# Mutational analysis of a nanobody against a ChrR-like cupin domain-containing protein

The target is a ChrR-like cupin domain-containing protein.

Target sequence: MTTEHMRDEMVFFGLHVKDGRRWYSIDERDWRPMKIGGTVLPGFFWIPVADDENGAWSSYWMRLQPGARSLEHRHDSTELIVILDGVFTDDDGTDFLPGHTVSYPAGSRHSTSSKEGCTVLVVAHTGSTLVSQSQPTRA

Starting nanobody, numbered sequentially along the chain: DVQLQASGGGSVQAGGSLRLSCVASQNVFSGALVGWYRQVPGSQRERVALIFGTLEDYAGSVEGRFTISRDNAKNSIYLQMNNLKPEDSAVYYCRANNGPVYWGQGTQVTVSS

Predicted structure:
Amino acid sequence: MTTEHMRDEMVFFGLHVKDGRRWYSIDERDWRPMKIGGTVLPGFFWIPVADDENGAWSSYWMRLQPGARSLEHRHDSTELIVILDGVFTDDDGTDFLPGHTVSYPAGSRHSTSSKEGCTVLVVAHTGSTLVSQSQPTRA
Amino acid sequence: DVQLQASGGGSVQAGGSLRLSCVASQNVFSGALVGWYRQVPGSQRERVALIFGTLEDYAGSVEGRFTISRDNAKNSIYLQMNNLKPEDSAVYYCRANNGPVYWGQGTQVTVSS
Repeated sequence: MTTEHMRDEMVFFGLHVKDGRRWYSIDERDWRPMKIGGTVLPGFFWIPVADDENGAWSSYWMRLQPGARSLEHRHDSTELIVILDGVFTDDDGTDFLPGHTVSYPAGSRHSTSSKEGCTVLVVAHTGSTLVSQSQPTRA
Repeated sequence: DVQLQASGGGSVQAGGSLRLSCVASQNVFSGALVGWYRQVPGSQRERVALIFGTLEDYAGSVEGRFTISRDNAKNSIYLQMNNLKPEDSAVYYCRANNGPVYWGQGTQVTVSS
């Protein structure tokens, strides 16, 4: 192994396991830059949460830093978003607040942002590769 | 387009070993929850092994026999499979979760008694 391999080491502090039960808490050390197709999405961070044992769905916390804005993207499956803290803003100007739950159907396209920052829970079906937003793959 | 290419499957007698590899076309394993799943025809796909940072998670049926590892410099993950049993026969798929999820096409493992 090379020293480059050691530089990519990850640590997950917020997972607690007892007799098969998994308890997930947000630990600030666990936040990872979010990537779409290998490209970091600026101001977006994530922490894995429960993952289906059959791979049919996954869940994760996502944090948008103040002023973060995504590129336009397409959902390849239904995506559920639960707002936990702050304000999650859709590209039509709609603000979603803590306690709101938003469902995005497969095939939908949008960009999202958060002026003050937010933290959400995302649950998505994970049967296919996320397709980049009409751009070619990175050369 | 991210592509995951799984390889290293094959036929082996019970008690034998195999090493599976999964290579990604882009850097999608660094910072990700990554792992291996397997599927027998007619059954649901099942988790075999996952890795996230220093955390490793194994299905009970393979614990102590299988070891997952990652080499971020080579955009690769591996599954070392020791003391193989006929019930380990399946198509093995690699998966990377960065929020977005990517699957490999699978590699066949066949263990004969």

All structures and binding effects described here are computed predictions that have yet to be confirmed by experiment.

## G31→E/F52→T/G99→S

The design carrying G31→E/F52→T/G99→S ranks lower than the starting nanobody. It adds a negative charge to CDR1, replaces an aromatic ring in CDR2 with a small polar group, and gives a CDR3 glycine a side chain. Neither design is placed reliably on the target, so contacts cannot explain the difference.

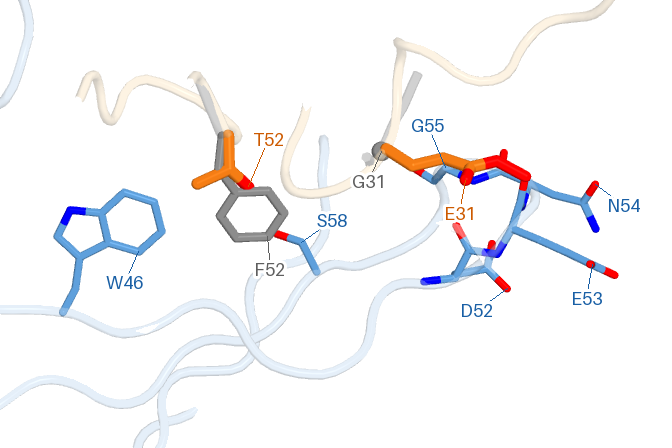
F52→T and G31→E near target W46, D52, E53 and N54, with the old binder laid onto the new pose (old side chains gray, new ones orange, target residues blue). The close-ups each come from a single predicted structure, whose polar contacts are dashed; the text follows the consensus of the predictions, so the two can differ.

## R95→H

R95→H, in CDR3, also ranks lower than the start. Histidine is shorter than arginine and mostly uncharged at neutral pH. Reach or charge may therefore matter here, although the binding mode is uncertain for both designs.

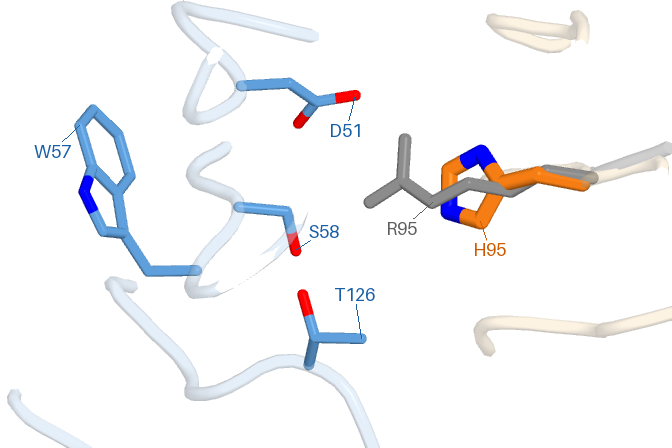
R95→H beside target D51, W57, S58 and T126.

## G31→F

With G31→F, the nanobody is predicted to bind more weakly, and the starting sequence remains the current lead. The mutation exchanges a flexible CDR1 glycine for a bulky ring. Without a dependable pose for either design, the cause is unresolved.

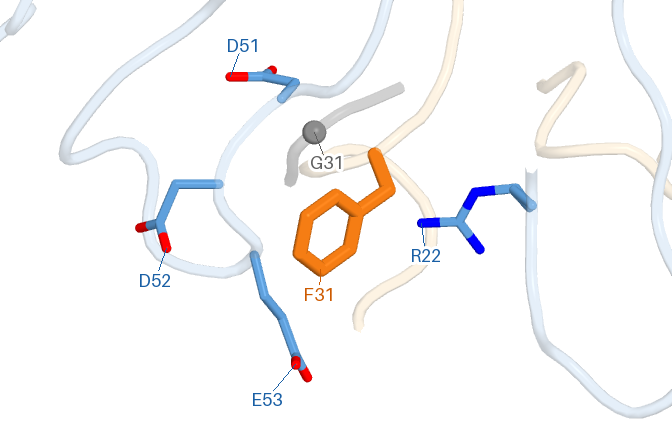
G31→F near target R22, D51, D52 and E53, with the old binder laid onto the new pose.

## N98→T

N98→T ranks higher than the start and becomes the current lead. The nanobody now adopts a well-defined pose, in which T98 of CDR3 lightly brushes target M34, K35 and W46. Such slight contact hardly explains the gain. One possibility is that the β-branched threonine favors a loop shape that suits this surface.

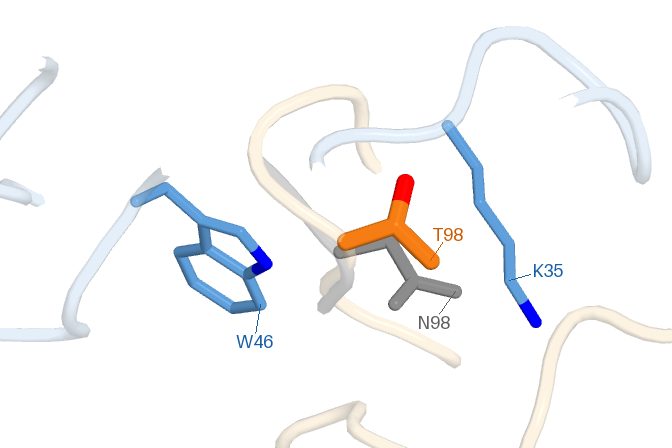
N98→T beside target K35 and W46.

## R95→L

R95→L is predicted to destabilize the complex severely and is discarded. In the current lead, R95 forms a salt bridge with target D51 and a hydrogen bond to target T126. A leucine side chain can make neither, and the pose becomes uncertain. Together with the histidine result, this suggests that the site needs a long, positively charged hydrogen-bond donor.

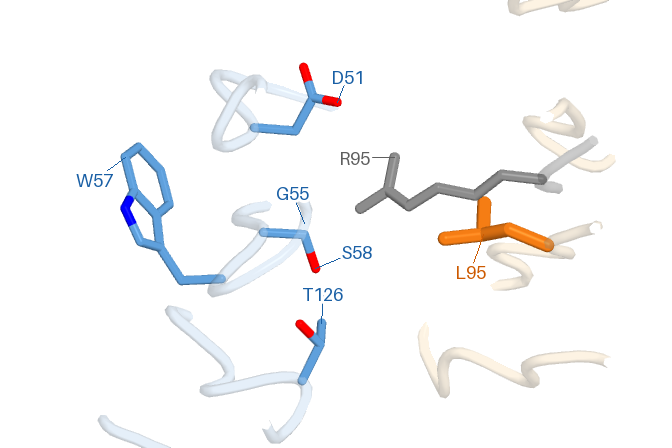
R95→L among target D51, G55, W57, S58 and T126.

## T54→S/E56→L/Y102→F

The combination T54→S/E56→L/Y102→F ranks far lower than the current lead. Before mutation, CDR2 residues T54 and E56 rest against target V11 and H5, respectively, while Y102 of CDR3 hydrogen-bonds to the backbone of target G37. Afterward, no reliable pose remains. Serine removes a methyl group, leucine a charge, and phenylalanine the hydroxyl needed for that hydrogen bond; their effects cannot be separated.

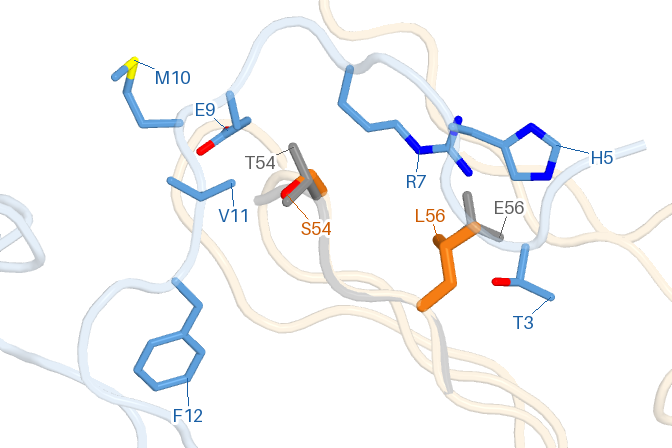
T54→S and E56→L near target H5, R7, M10 and V11, with the variant laid onto the earlier design's pose.

## G31→V/T54→I/Y102→E

Much weaker binding is predicted for G31→V/T54→I/Y102→E. In the current lead, G31 grazes target R32 and W46, T54 meets target V11, and Y102 bonds to the backbone of target G37. The variant, with larger hydrophobic groups in CDR1 and CDR2 and an acid in CDR3, cannot be positioned with confidence. This design alone does not show which change is responsible.

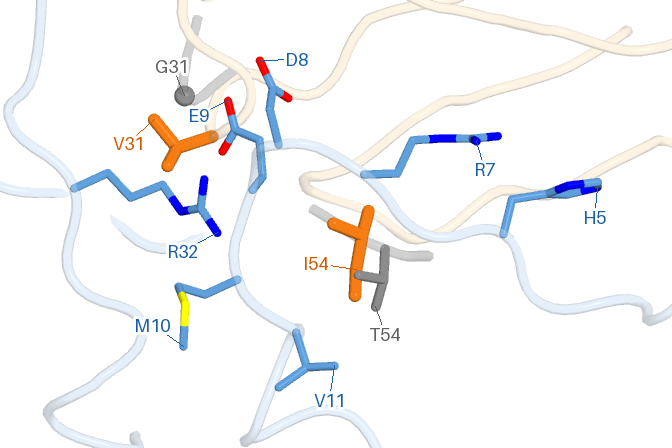
T54→I and G31→V near target M10, V11 and R32, with the variant laid onto the earlier design's pose.

## Y102→E

On its own, Y102→E ranks far lower, leaving the N98→T design as the current lead. The tyrosine that bonds to the backbone of target G37 is gone, and so is the defined pose. Glutamate is shorter, lacks the ring and normally cannot donate a hydrogen bond, which may make it a poor partner for this target loop. This mutation could account for the preceding result, though it does not show that the other two are harmless.

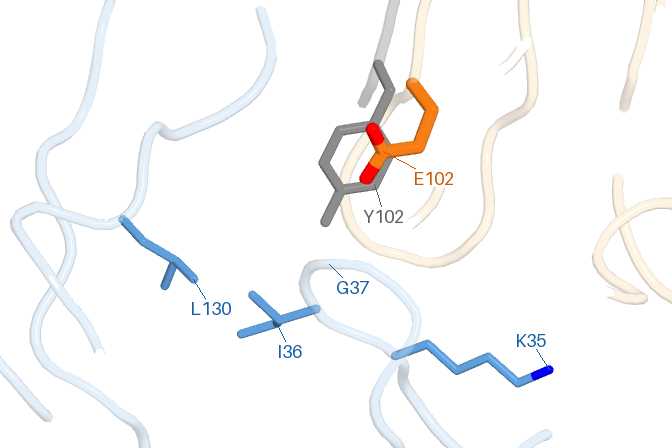
Y102→E beside target K35, I36, G37 and L130.

## G53→D/D57→N

The CDR2 pair G53→D/D57→N is predicted to bind more tightly and is carried forward with N98→T. Whereas G53 only skims target M10 and R32, D53 forms a salt bridge with that arginine. Binder position 57 gives up a salt bridge with target R22, and the neutral asparagine instead lies against target D8 and hydrogen-bonds to its backbone.

The pose also shifts. Binder R45 gains a hydrogen bond to the backbone of target N54, binder L55 meets target V11, and binder R47 loses its bond to the backbone of target D51. Placing an acid near a target arginine and a neutral amide near a target aspartate plausibly improves the charge match, but neither mutation is tested alone.

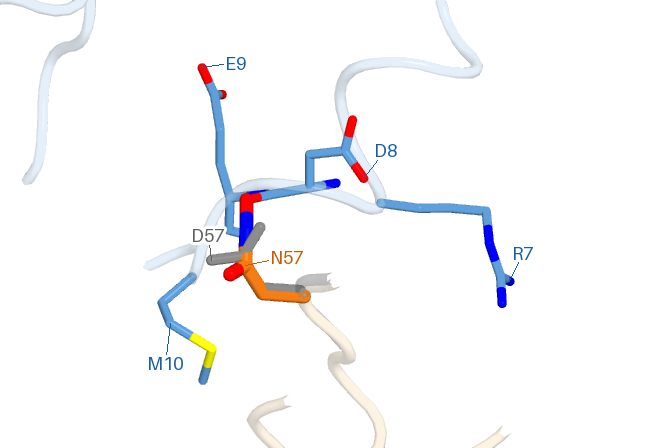
D57→N near target R7, D8, E9 and M10, with the old binder laid onto the new pose.

## V28→I/N97→I/T98→R

A large predicted destabilization follows V28→I/N97→I/T98→R. In the current lead, V28 of CDR1 sits against target G37, N97 of CDR3 lies on target W46, and T98 makes glancing contact with target M34, K35 and W46. The variant has no trustworthy pose. An arginine near target K35 could cause repulsion or crowding, but either isoleucine might also contribute.

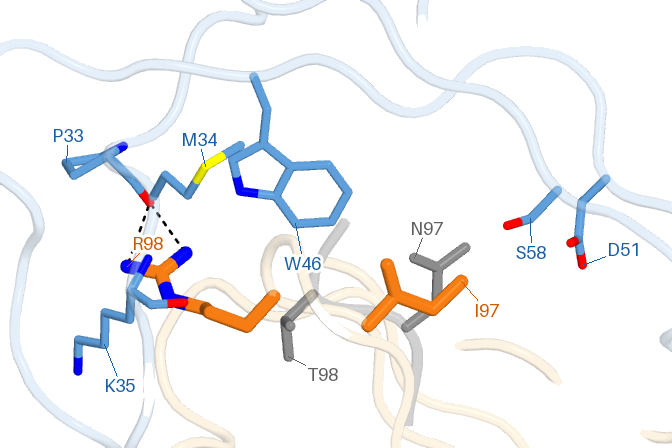
T98→R and N97→I near target M34, K35, W46 and D51.

## G99→F

G99→F ranks far lower than the current lead. The CDR3 glycine makes only faint contact with target M34, W46, S58 and Y60, whereas phenylalanine presses against target M34, I36 and Y60. Binder N57 also gains contact with target E9.

Elsewhere, binder Q26 and N27 lose their hydrogen bonds to target G38 and K35, respectively, and framework Y37 no longer rests against target N54. Accommodating the ring appears to cost more across the interface than it returns locally.

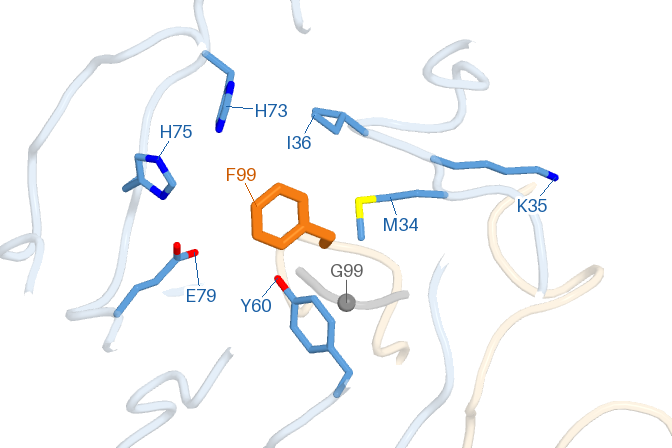
G99→F among target M34, I36, Y60, H73 and H75.

## S30→D

S30→D, in CDR1, is predicted to bind much more tightly and joins the current lead. Both serine and aspartate use their backbone to hydrogen-bond to target K35, so the direct contact is unchanged. In the framework, R47 gains a salt bridge with target D51, while R45 loses its bond to the backbone of target N54. A negative charge near the target lysine is plausibly favorable, but no salt bridge forms there in this design, and the contacts only partly explain so large a gain.

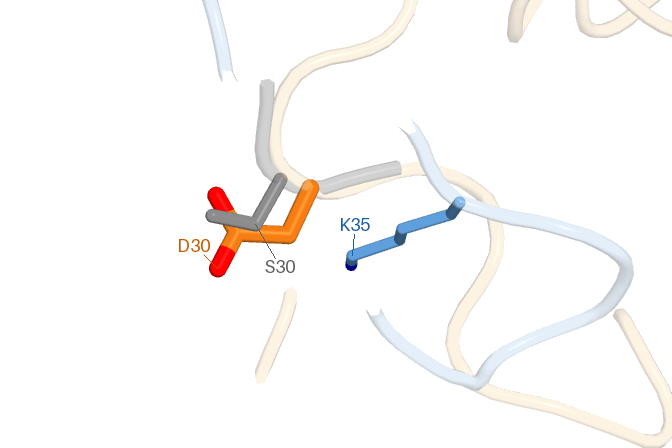
S30→D beside target K35.

## Y58→L/P100→M/Y102→F

The design with Y58→L/P100→M/Y102→F ranks lower and is not retained. Binder position 58, in CDR2, has no persistent target contact with either side chain. In CDR3, P100 lies against target M34 whereas methionine meets target I36, and F102 loses the tyrosine's bond to target G37 without finding another steady partner.

The pose shifts, and binder V2, Q26 and N27 lose their respective contacts with target G37, G38 and K35. New hydrogen bonds join binder N27 to target G38 and binder Y37 to target D51, and binder D30 forms a salt bridge with target K35. These gains apparently do not compensate. The missing hydroxyl and the loss of proline's rigidity are both possible causes.

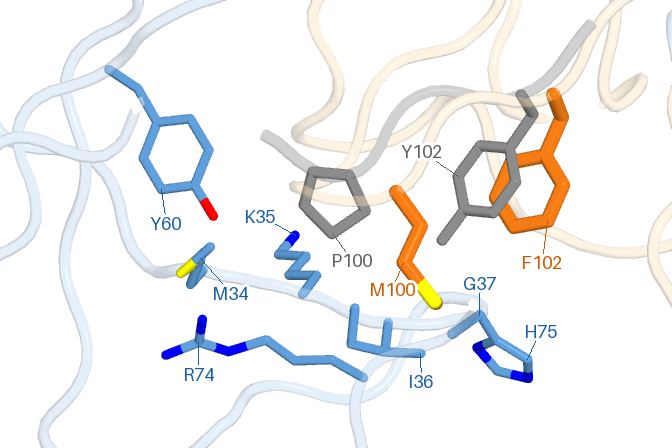
P100→M and Y102→F near target M34, K35, I36 and G37.

## G31→L/F52→W/L55→S

G31→L/F52→W/L55→S is predicted to stabilize the complex, and all three mutations enter the current lead. In CDR1, G31 scarcely reaches target W46, whereas leucine settles against target P33 and K35. In CDR2, F52 contacts target V11, F12 and R32; the larger tryptophan keeps the latter two and exchanges V11 for target M10, W46 and P48. Binder position 55 moves from target V11 to M10, and binder D30 trades its backbone hydrogen bond to target K35 for a salt bridge.

Fuller coverage of a largely nonpolar surface is a reasonable explanation, although no single mutation can be credited. The earlier, lower-ranked substitutions at positions 31 and 52 differ in both side chain and sequence background.

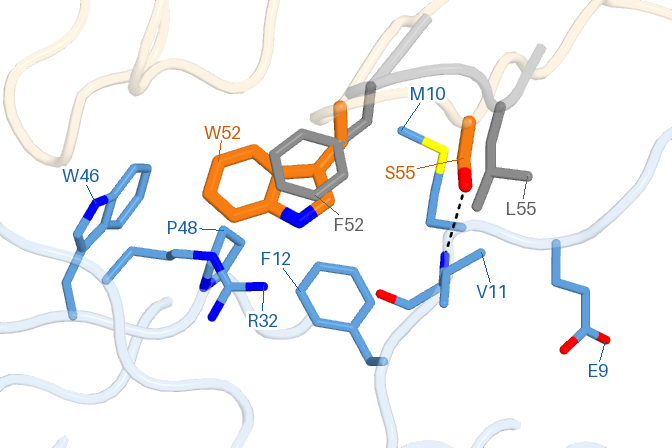
F52→W and L55→S among target M10, F12, R32, W46 and P48.

## G99→Y

Predicted binding weakens with G99→Y, which is not kept. Glycine has only marginal contact with target M34, W46 and Y60. Tyrosine fits against target M34, I36, H73, H75 and E79, hydrogen-bonds to both histidines, and makes a backbone-to-backbone bond with target G37. Binder Y37 also gains a hydrogen bond to target D51, and binder Y102 gains packing against target G37.

These added contacts do not explain the decline. Because phenylalanine and the serine-containing design also rank lower, CDR3 may depend on a backbone conformation that glycine adopts most easily.

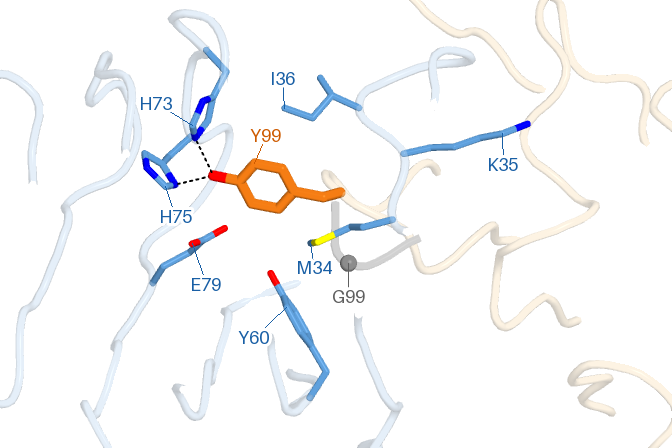
G99→Y among target M34, I36, H73, H75 and E79.

## E56→D

E56→D leaves the ranking essentially unchanged, and the current lead keeps glutamate. E56, in CDR2, forms a salt bridge with target R7, whereas the shorter aspartate merely brushes target M10. That salt bridge therefore seems to contribute little.

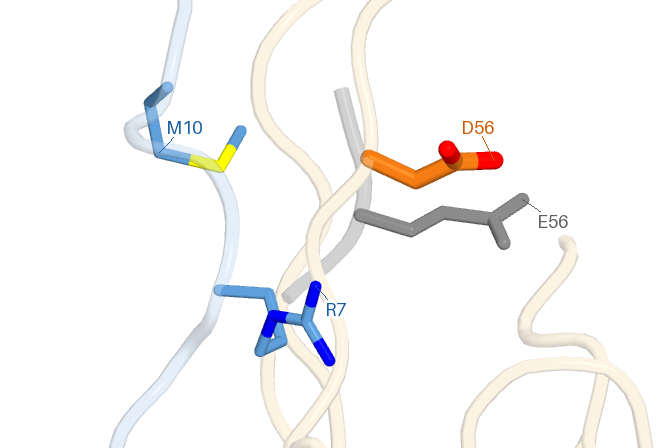
E56→D beside target R7 and M10.

## S30→D/G31→L/F52→W/G53→D/L55→S/D57→N/N98→T

The best design overall carries these seven mutations. It ranks far higher than the starting nanobody and has a confidently predicted interface.

Final sequence: DVQLQASGGGSVQAGGSLRLSCVASQNVFDLALVGWYRQVPGSQRERVALIWDTSENYAGSVEGRFTISRDNAKNSIYLQMNNLKPEDSAVYYCRANTGPVYWGQGTQVTVSS

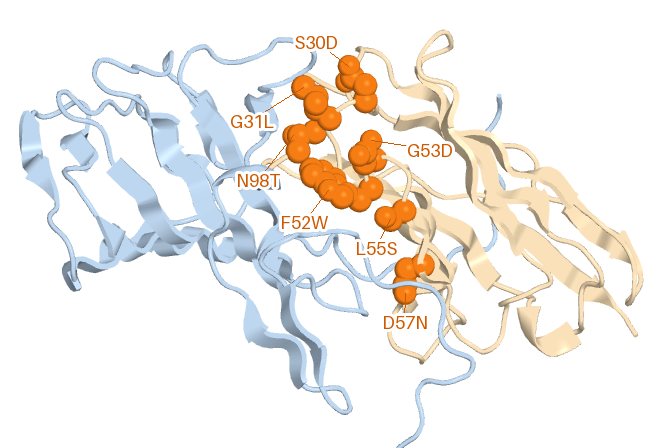
The final complex, with the target pale blue, the binder pale orange and side chains that differ from the start shown as orange spheres.

The predictions favor a binder that meets the target's charges and exposed backbone with matching polar groups. Single mutations give the clearest support to arginine at binder position 95, opposite target D51; aspartate at 30, near target K35; and threonine at 98, perhaps for loop shape. Tyrosine at 102 bonds to the backbone of target G37, and every design that replaces it ranks lower. Binder V2, Q26, N27 and V28 engage the same stretch, from target K35 to G38. Framework Y37, Q44, R45, R47 and W103, which are never mutated, cover target D51, E53 to G55, T126 and S128.

Support for the other choices comes only from grouped mutations. These favor a large aromatic at binder position 52 against target M10, F12, R32, W46 and P48, together with leucine at 31 against target P33 and K35 and serine at 55. Binder D53 and N57 are favored as a pair, although their initial contacts are not prominent in the final interface. Either acid is tolerated at binder position 56.

The predictions disfavor replacing binder R95, putting an acid at 102, and exchanging G99 for an aromatic residue, even when the ring adds contacts with the target.